Changes to a minibinder for a Dyadobacter protein

The target was the Maltogenic Amylase C-terminal domain-containing protein from Dyadobacter.

Target sequence (possibly one domain of the protein): MHSTIESIAPIFQTAIPEFWGEHKQDSSFMESLQFVIRACPALQFGDCHWRTISENGTDFMLPEDAENLPAHVIAWSRILDGKELLCAVNLHRQQQCVVYVTIDYDLQVSNSKLNRLFGPDNTPTELNVEDRNGKCVRLTIPPDSLVIYG

Starting minibinder sequence: MSEELERAFREASAKSKGAFRVYVLSEFVAYLVDIGMDLDDPELRELYERLKREFLERFVEVAKDPSLSEEEKERILNEYLREYLEEVRRAQQ

Modelled complex:
């Protein structure tokens, strides 16, 4: 594996402000997101864990560790008091992404469910916890979207 | 001065794999915290802006430290992010 942070960083440094710049003008999005954040203390105060991603369910990586990545997807967990909430964004403007995302091995139980707390109506309402690379879920993330499961 | 610090933050994050990981997390995590806060209180807003500035200053110092390995940078910066989040939590109590 060989990648340079110098080639990857500008992509995120441009896309992240554009994501927020567009969505903060959408009052429905912002009101719904604020409601979820205030309802879920882990989103405010939880420990942060960047999560690895896999397109094929076998090869899991972080963006800067891969030459070709779903560079448009960032996933992280927030963990507080034994509860994990999984967050992910798809920064691609036009393409949906379907990826496997790692989650906490000790907190999550195989074949249990994570429920959608935030995200577009056309995304899955539940995710199954699978035994891949420890524990993971398969996320479907529309373009330019944020999802939160827990 | 704020613009200079933000530029230094971005520049430092692009030169270190460990710092970059924390940069990406902080951009989403801090923004979600902001959305959840009630910033109508001007004293709380000023405190929050001071806490953010302090985090960015510490970030830049560590990210540029040539004596630290990438793993050490990531560990230290994650700790600073955690401390920032705890200070924000205390400020809301």

All structures and all verdicts on binding came from computed predictions, and none was measured.

Candidate 1 carried M37L, in the loop after the binder's helix 2, and the change was predicted to be harmless. Methionine and leucine both hydrogen-bonded to target R38 through the backbone, which probably explained why the exchange of side chains mattered so little. The starting design remained the parent sequence.

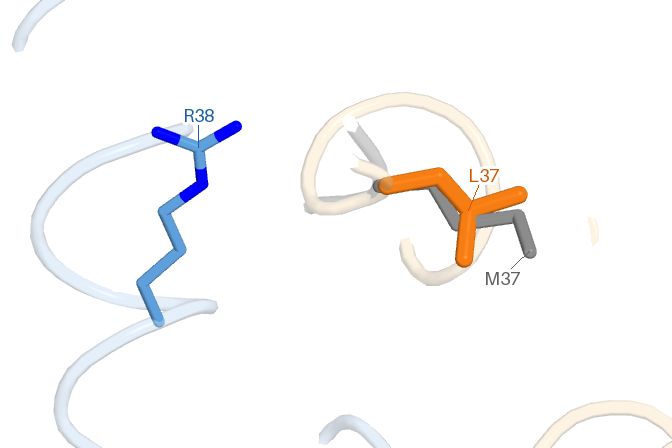
M37L beside target R38, with the old side chain in gray, the new one in orange and the target in blue. In every panel, a dashed line is a polar contact in that particular model; the text goes by what most predictions agree on, which may be fewer bonds.

Candidate 2 combined F20Y and G36P in helix 2, and the predicted effect was negative. Binder F20 had rested against target I5, I8, A9 and F12, whereas tyrosine kept only A9 and F12. Proline retained the backbone hydrogen bond to target R38 and pressed against target I37 and R38, but binder M37 lost its own bond to R38. A hydroxyl in a nonpolar patch or a constrained backbone could each have been responsible. Both changes were dropped.

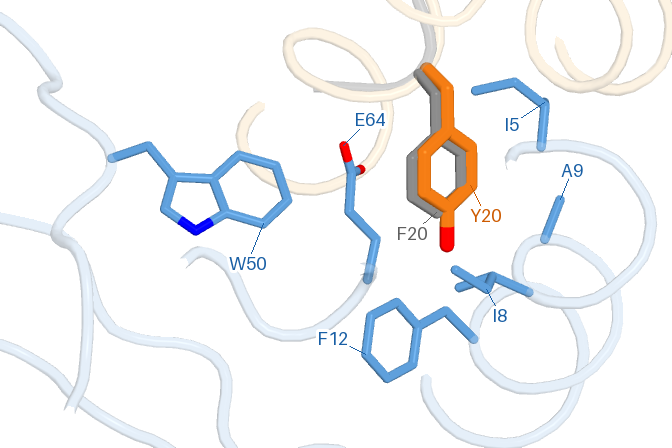
F20Y with target I5, I8, A9 and F12.

Candidate 3 paired E27L with Y31R in helix 2, and the modelled interface improved. The positions kept their respective target partners, I16 and W20, and binder R10 gained contact with target Q13. Leucine plausibly suited the nonpolar I16 better than a charged glutamate did, and arginine can lie along a tryptophan ring, but neither change was tested alone. Both entered the parent sequence.

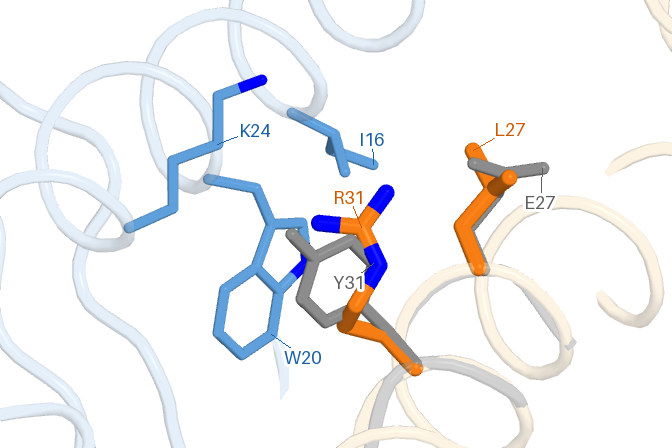
E27L and Y31R with target I16, W20 and K24.

Candidate 4, R10N in helix 1, had a neutral predicted effect. Asparagine gave up the arginine's packing against target Q13 but preserved the backbone hydrogen bond to it, suggesting that the long side chain was dispensable. The change was not kept.

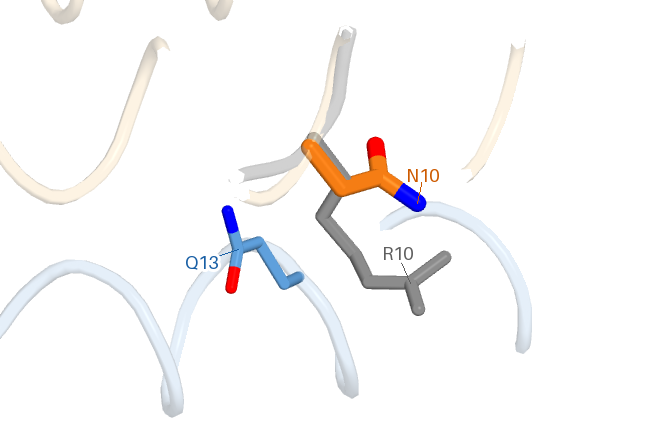
R10N next to target Q13.

Candidate 5 introduced F28W in helix 2 and Q92S in helix 4, which together were predicted to be harmless. Binder F28 sat in a hydrophobic pocket formed by target I16, F19, W20, I74, W76 and V89. Tryptophan met all of these and reached target L91 as well, while serine stayed against target F45 as glutamine had. The pocket seemed to have room for a larger ring, but the parent sequence stood.

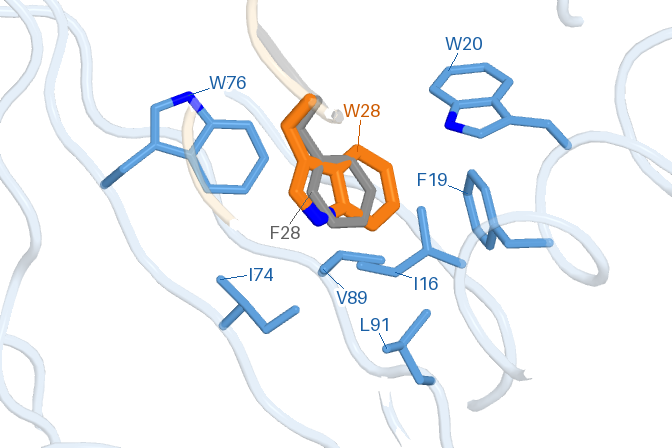
F28W among target I16, F19, W20, I74, W76, V89 and L91.

Candidate 6 made the helix 2 change V29F, which was predicted to impair binding severely. Valine had fitted against C48 and R78 on the target's strands. Phenylalanine kept only R78, and binder V24 lost contact with target I16. The ring was probably too bulky for a space suited to a small branched side chain, and it was discarded.

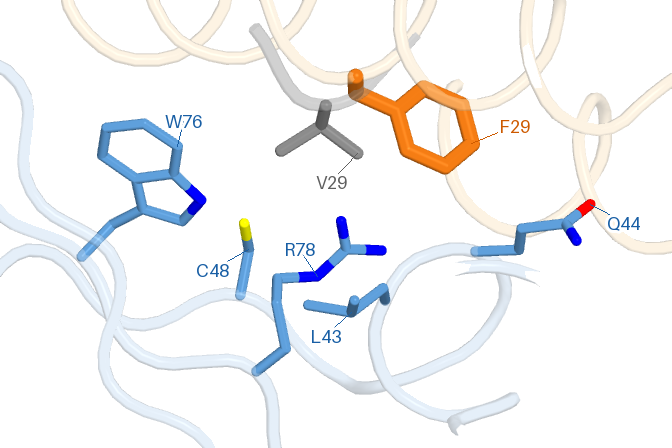
V29F with target L43, Q44, C48, W76 and R78.

Candidate 7 placed S16R in the loop before helix 2 and left predicted binding about the same. Serine had only grazed target I5, and arginine found no stable partner, as might be expected at the rim of an interface. Binder S13 lost its hydrogen bond to target Q13, and binder V24 its contact with target I16, at no evident cost. The parent sequence kept S16.

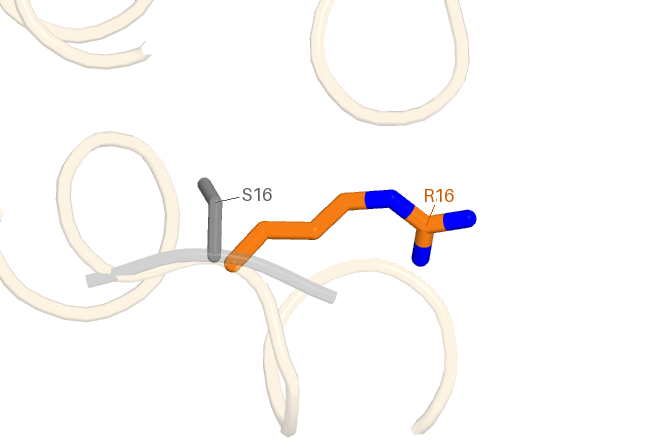
S16R, with no target residue close enough to be drawn.

Candidate 8 returned to helix 1 with R10Y, and the predicted effect was neutral. Where arginine had engaged only target Q13, tyrosine lay against target A9 and Q13 and hydrogen-bonded to the latter. Binder S13 and Y23 both lost their hold on that glutamine, however, so gains and losses may have cancelled. The change was set aside.

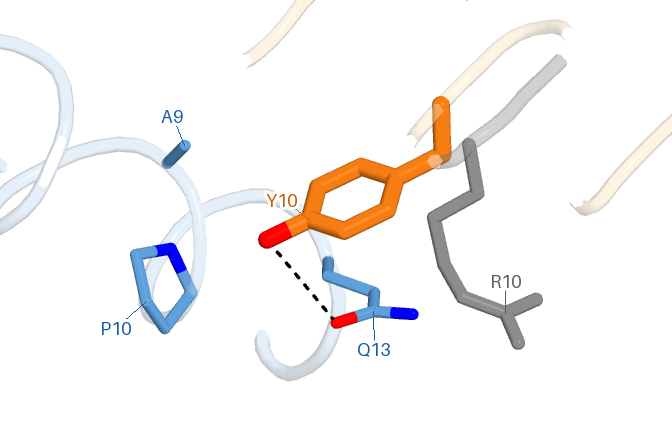
R10Y with target A9, P10 and Q13.

Candidate 9 carried F20W and G36Y in helix 2, and the modelled interface deteriorated. The new tryptophan met target I5, A9 and F12, just as phenylalanine did in the parent sequence. Tyrosine reached target I37, R38 and Q44 but lacked the glycine's backbone hydrogen bond to R38. That loss was a plausible cause, although the extra bulk at binder position 20 could not be ruled out. Neither change was retained.

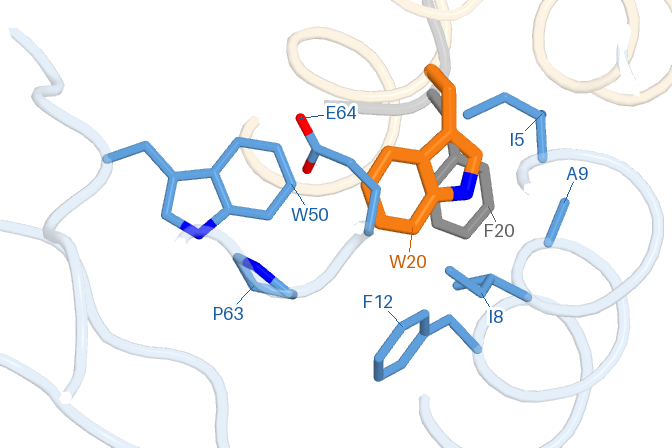
F20W with target I5, I8, A9, F12 and W50.

Candidate 10, the loop change M37A, was predicted to improve binding. In the model of the parent sequence at this stage, binder M37 only brushed target Q34 and R38, without the backbone hydrogen bond seen at the start. Alanine restored that bond to R38, so the benefit probably came from how the loop's backbone sat against the target. M37A was carried forward.

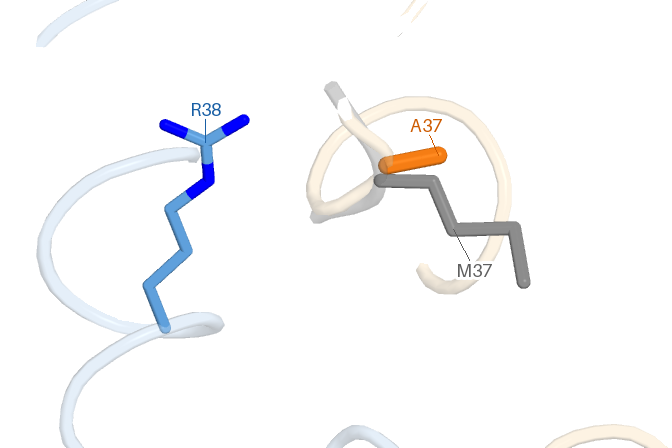
M37A beside target R38.

Candidate 11 brought L85I into helix 4, and the predicted effect was positive. Leucine had made only glancing contact with target Q44, F45, G46, C48 and R78, whereas isoleucine settled against F45. Elsewhere, binder L25 gained target C48 and binder L32 lost target L33. Branching closer to the backbone may have presented a better nonpolar surface to the F45 ring. The change joined the parent sequence.

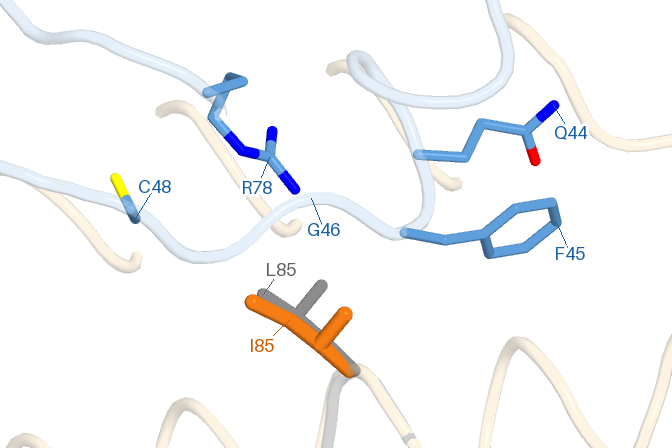
L85I with target Q44, F45, G46, C48 and R78.

Candidate 12 combined K17Q and L32F in helix 2, and the modelled interface was neither better nor worse. Lysine had touched target I5 and E64 and formed a salt bridge with target D65, while glutamine offered only a hydrogen bond to E64. Phenylalanine kept the leucine's contacts with target W20 and I37 and added target L43, L146 and I148. Wider hydrophobic contact may have offset the lost charge pair, but the changes were not separated and neither was adopted.

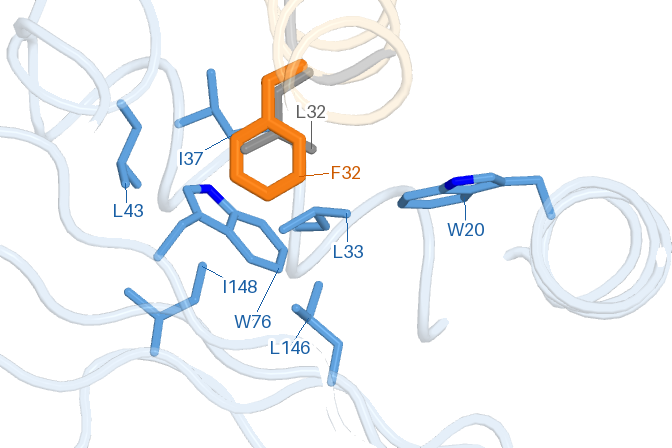
L32F among target W20, I37, L43, L146 and I148.

Candidate 13, I85M in helix 4, was predicted to be harmless. Methionine lay against target F45 as isoleucine had, suggesting that either nonpolar shape would serve if it reached the ring. Binder V33 gained contact with target Q44, while binder L25 and V29 lost target C48. Isoleucine stayed in the parent sequence.

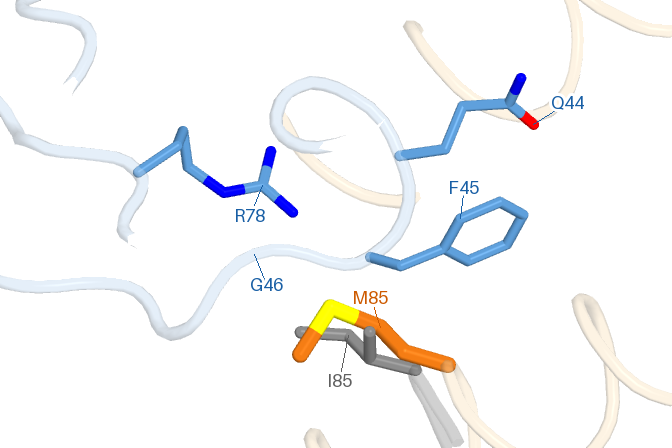
I85M with target Q44, F45, G46 and R78.

Candidate 14 joined A14R in helix 1 to R21Q in helix 2, with no appreciable effect on predicted binding. Alanine had scarcely reached the target, whereas R14 contacted target A9 and P10 and hydrogen-bonded to target Q13. At binder position 21, glutamine kept target W50 and hydrogen-bonded to target E64, but gave up target L62 and the salt bridges to E64 and D65. One change may have compensated for the other, and the pair was not kept.

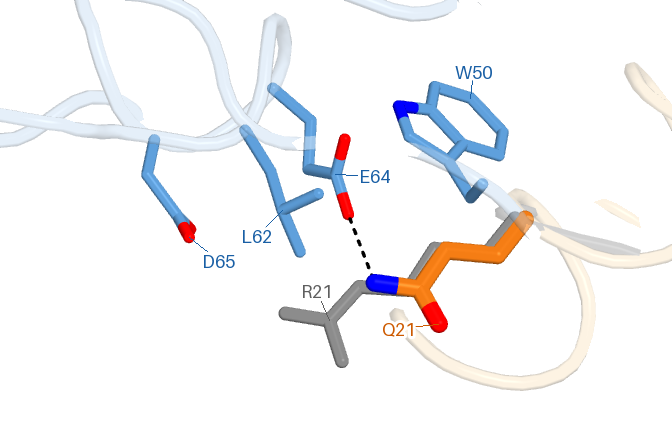
R21Q with target W50, L62, E64 and D65.

Candidate 15 introduced R31D in helix 2 and was predicted to be harmful. Aspartate stayed against target W20, as arginine had, and added a hydrogen bond to it and a salt bridge with target K24. These contacts did not explain the decline, though a short carboxylate may have been a poorer neighbour for the ring than a long cationic side chain. R31 was retained.

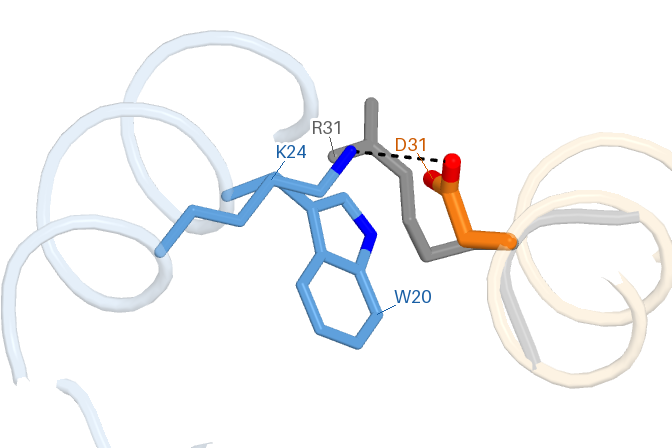
R31D with target W20 and K24.

Candidate 16 put A37F in the loop after helix 2, and the modelled interface deteriorated sharply. The alanine's backbone hydrogen bond to target R38 disappeared, and phenylalanine only skimmed target R38 and Q44. The rigid ring may have pulled the loop out of position without finding a surface of its own. The change was rejected.

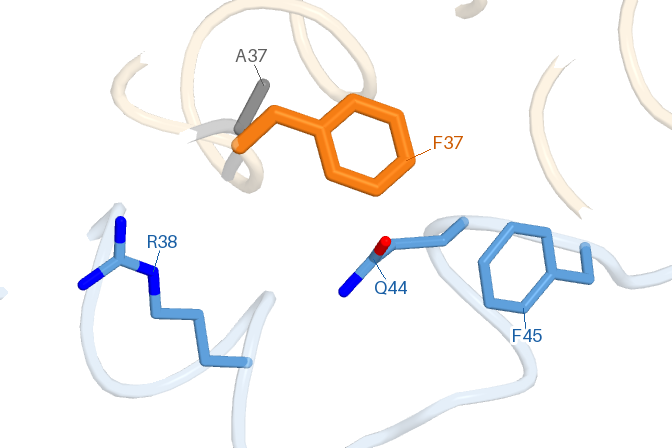
A37F with target R38, Q44 and F45.

Candidate 17 made A37Q at the same loop position, and the predicted effect was neutral. Glutamine preserved the backbone hydrogen bond to target R38 and added a hydrogen bond to target Q44. Small size therefore did not seem essential here, provided the backbone still met R38. The parent sequence kept alanine.

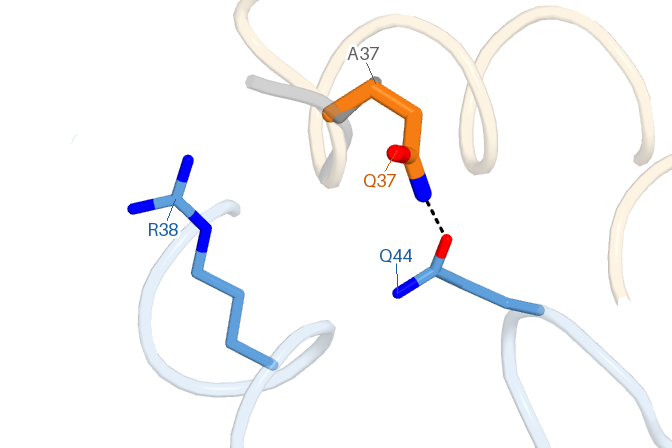
A37Q with target R38 and Q44.

Candidate 18, R31W in helix 2, was predicted to impair binding. Tryptophan contacted target W20 as arginine had, but the backbone hydrogen bonds from binder I35 to target Q34 and from binder G36 and A37 to target R38 were all lost. The large ring may have displaced the end of the helix, and new contacts from binder L39 to target Q34 and R38 apparently did not compensate. The change was dropped.

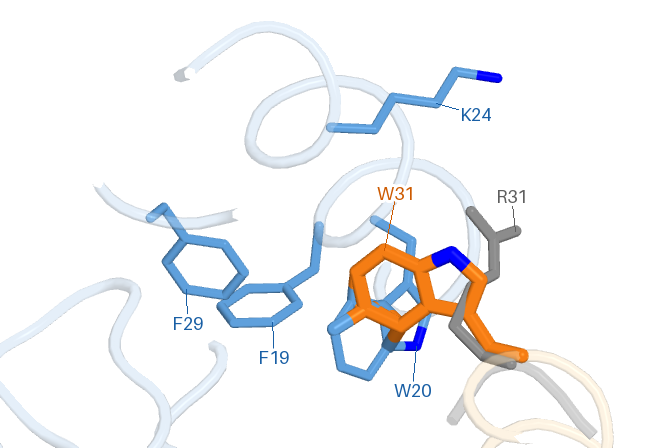
R31W with target F19, W20, K24 and F29.

The best design overall was candidate 11, which carried E27L, Y31R, M37A and L85I. Its predicted binding was far better than that of the starting design, and its interface was modelled with confidence.

Final minibinder sequence: MSEELERAFREASAKSKGAFRVYVLSLFVARLVDIGADLDDPELRELYERLKREFLERFVEVAKDPSLSEEEKERILNEYLREYIEEVRRAQQ

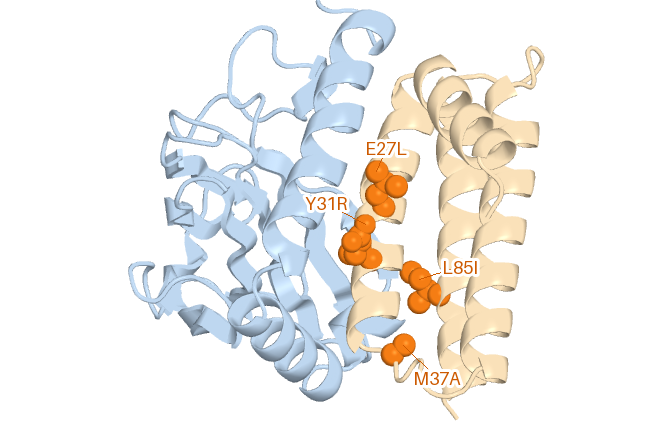
The whole final complex, with the target in pale blue, the binder in pale orange and the side chains from E27L, Y31R, M37A and L85I as orange spheres.

The predictions favored a binder whose helix 2 laid a hydrophobic face across the target. Binder F20 covered target I5, A9 and F12, binder V24 and L25 met target W50, and an aromatic residue at binder position 28 filled the pocket around target I16, I74 and W76. A compact V29 suited target C48, while binder L32 and I35 lay against target W20 and I37. Binder L27 and R31 were favored as a pair, beside target I16 and W20. Around this core, the best model placed the basic binder residues K17 and R21 near target E64 and D65, although their salt bridges could be traded away alongside other changes. The predictions also favored backbone hydrogen bonds from binder positions 35 to 37 to target Q34 and R38, with alanine or glutamine at 37, and isoleucine or methionine at binder position 85 against target F45. Binder positions 10 and 16 tolerated the changes tried.

The predictions weighed most heavily against phenylalanine at binder position 29 or 37. They also disfavored aspartate or tryptophan at binder position 31, and the paired replacements of binder F20 and G36. Extra contacts alone were no assurance of a better modelled interface, particularly when backbone hydrogen bonds to target R38 were lost along the way.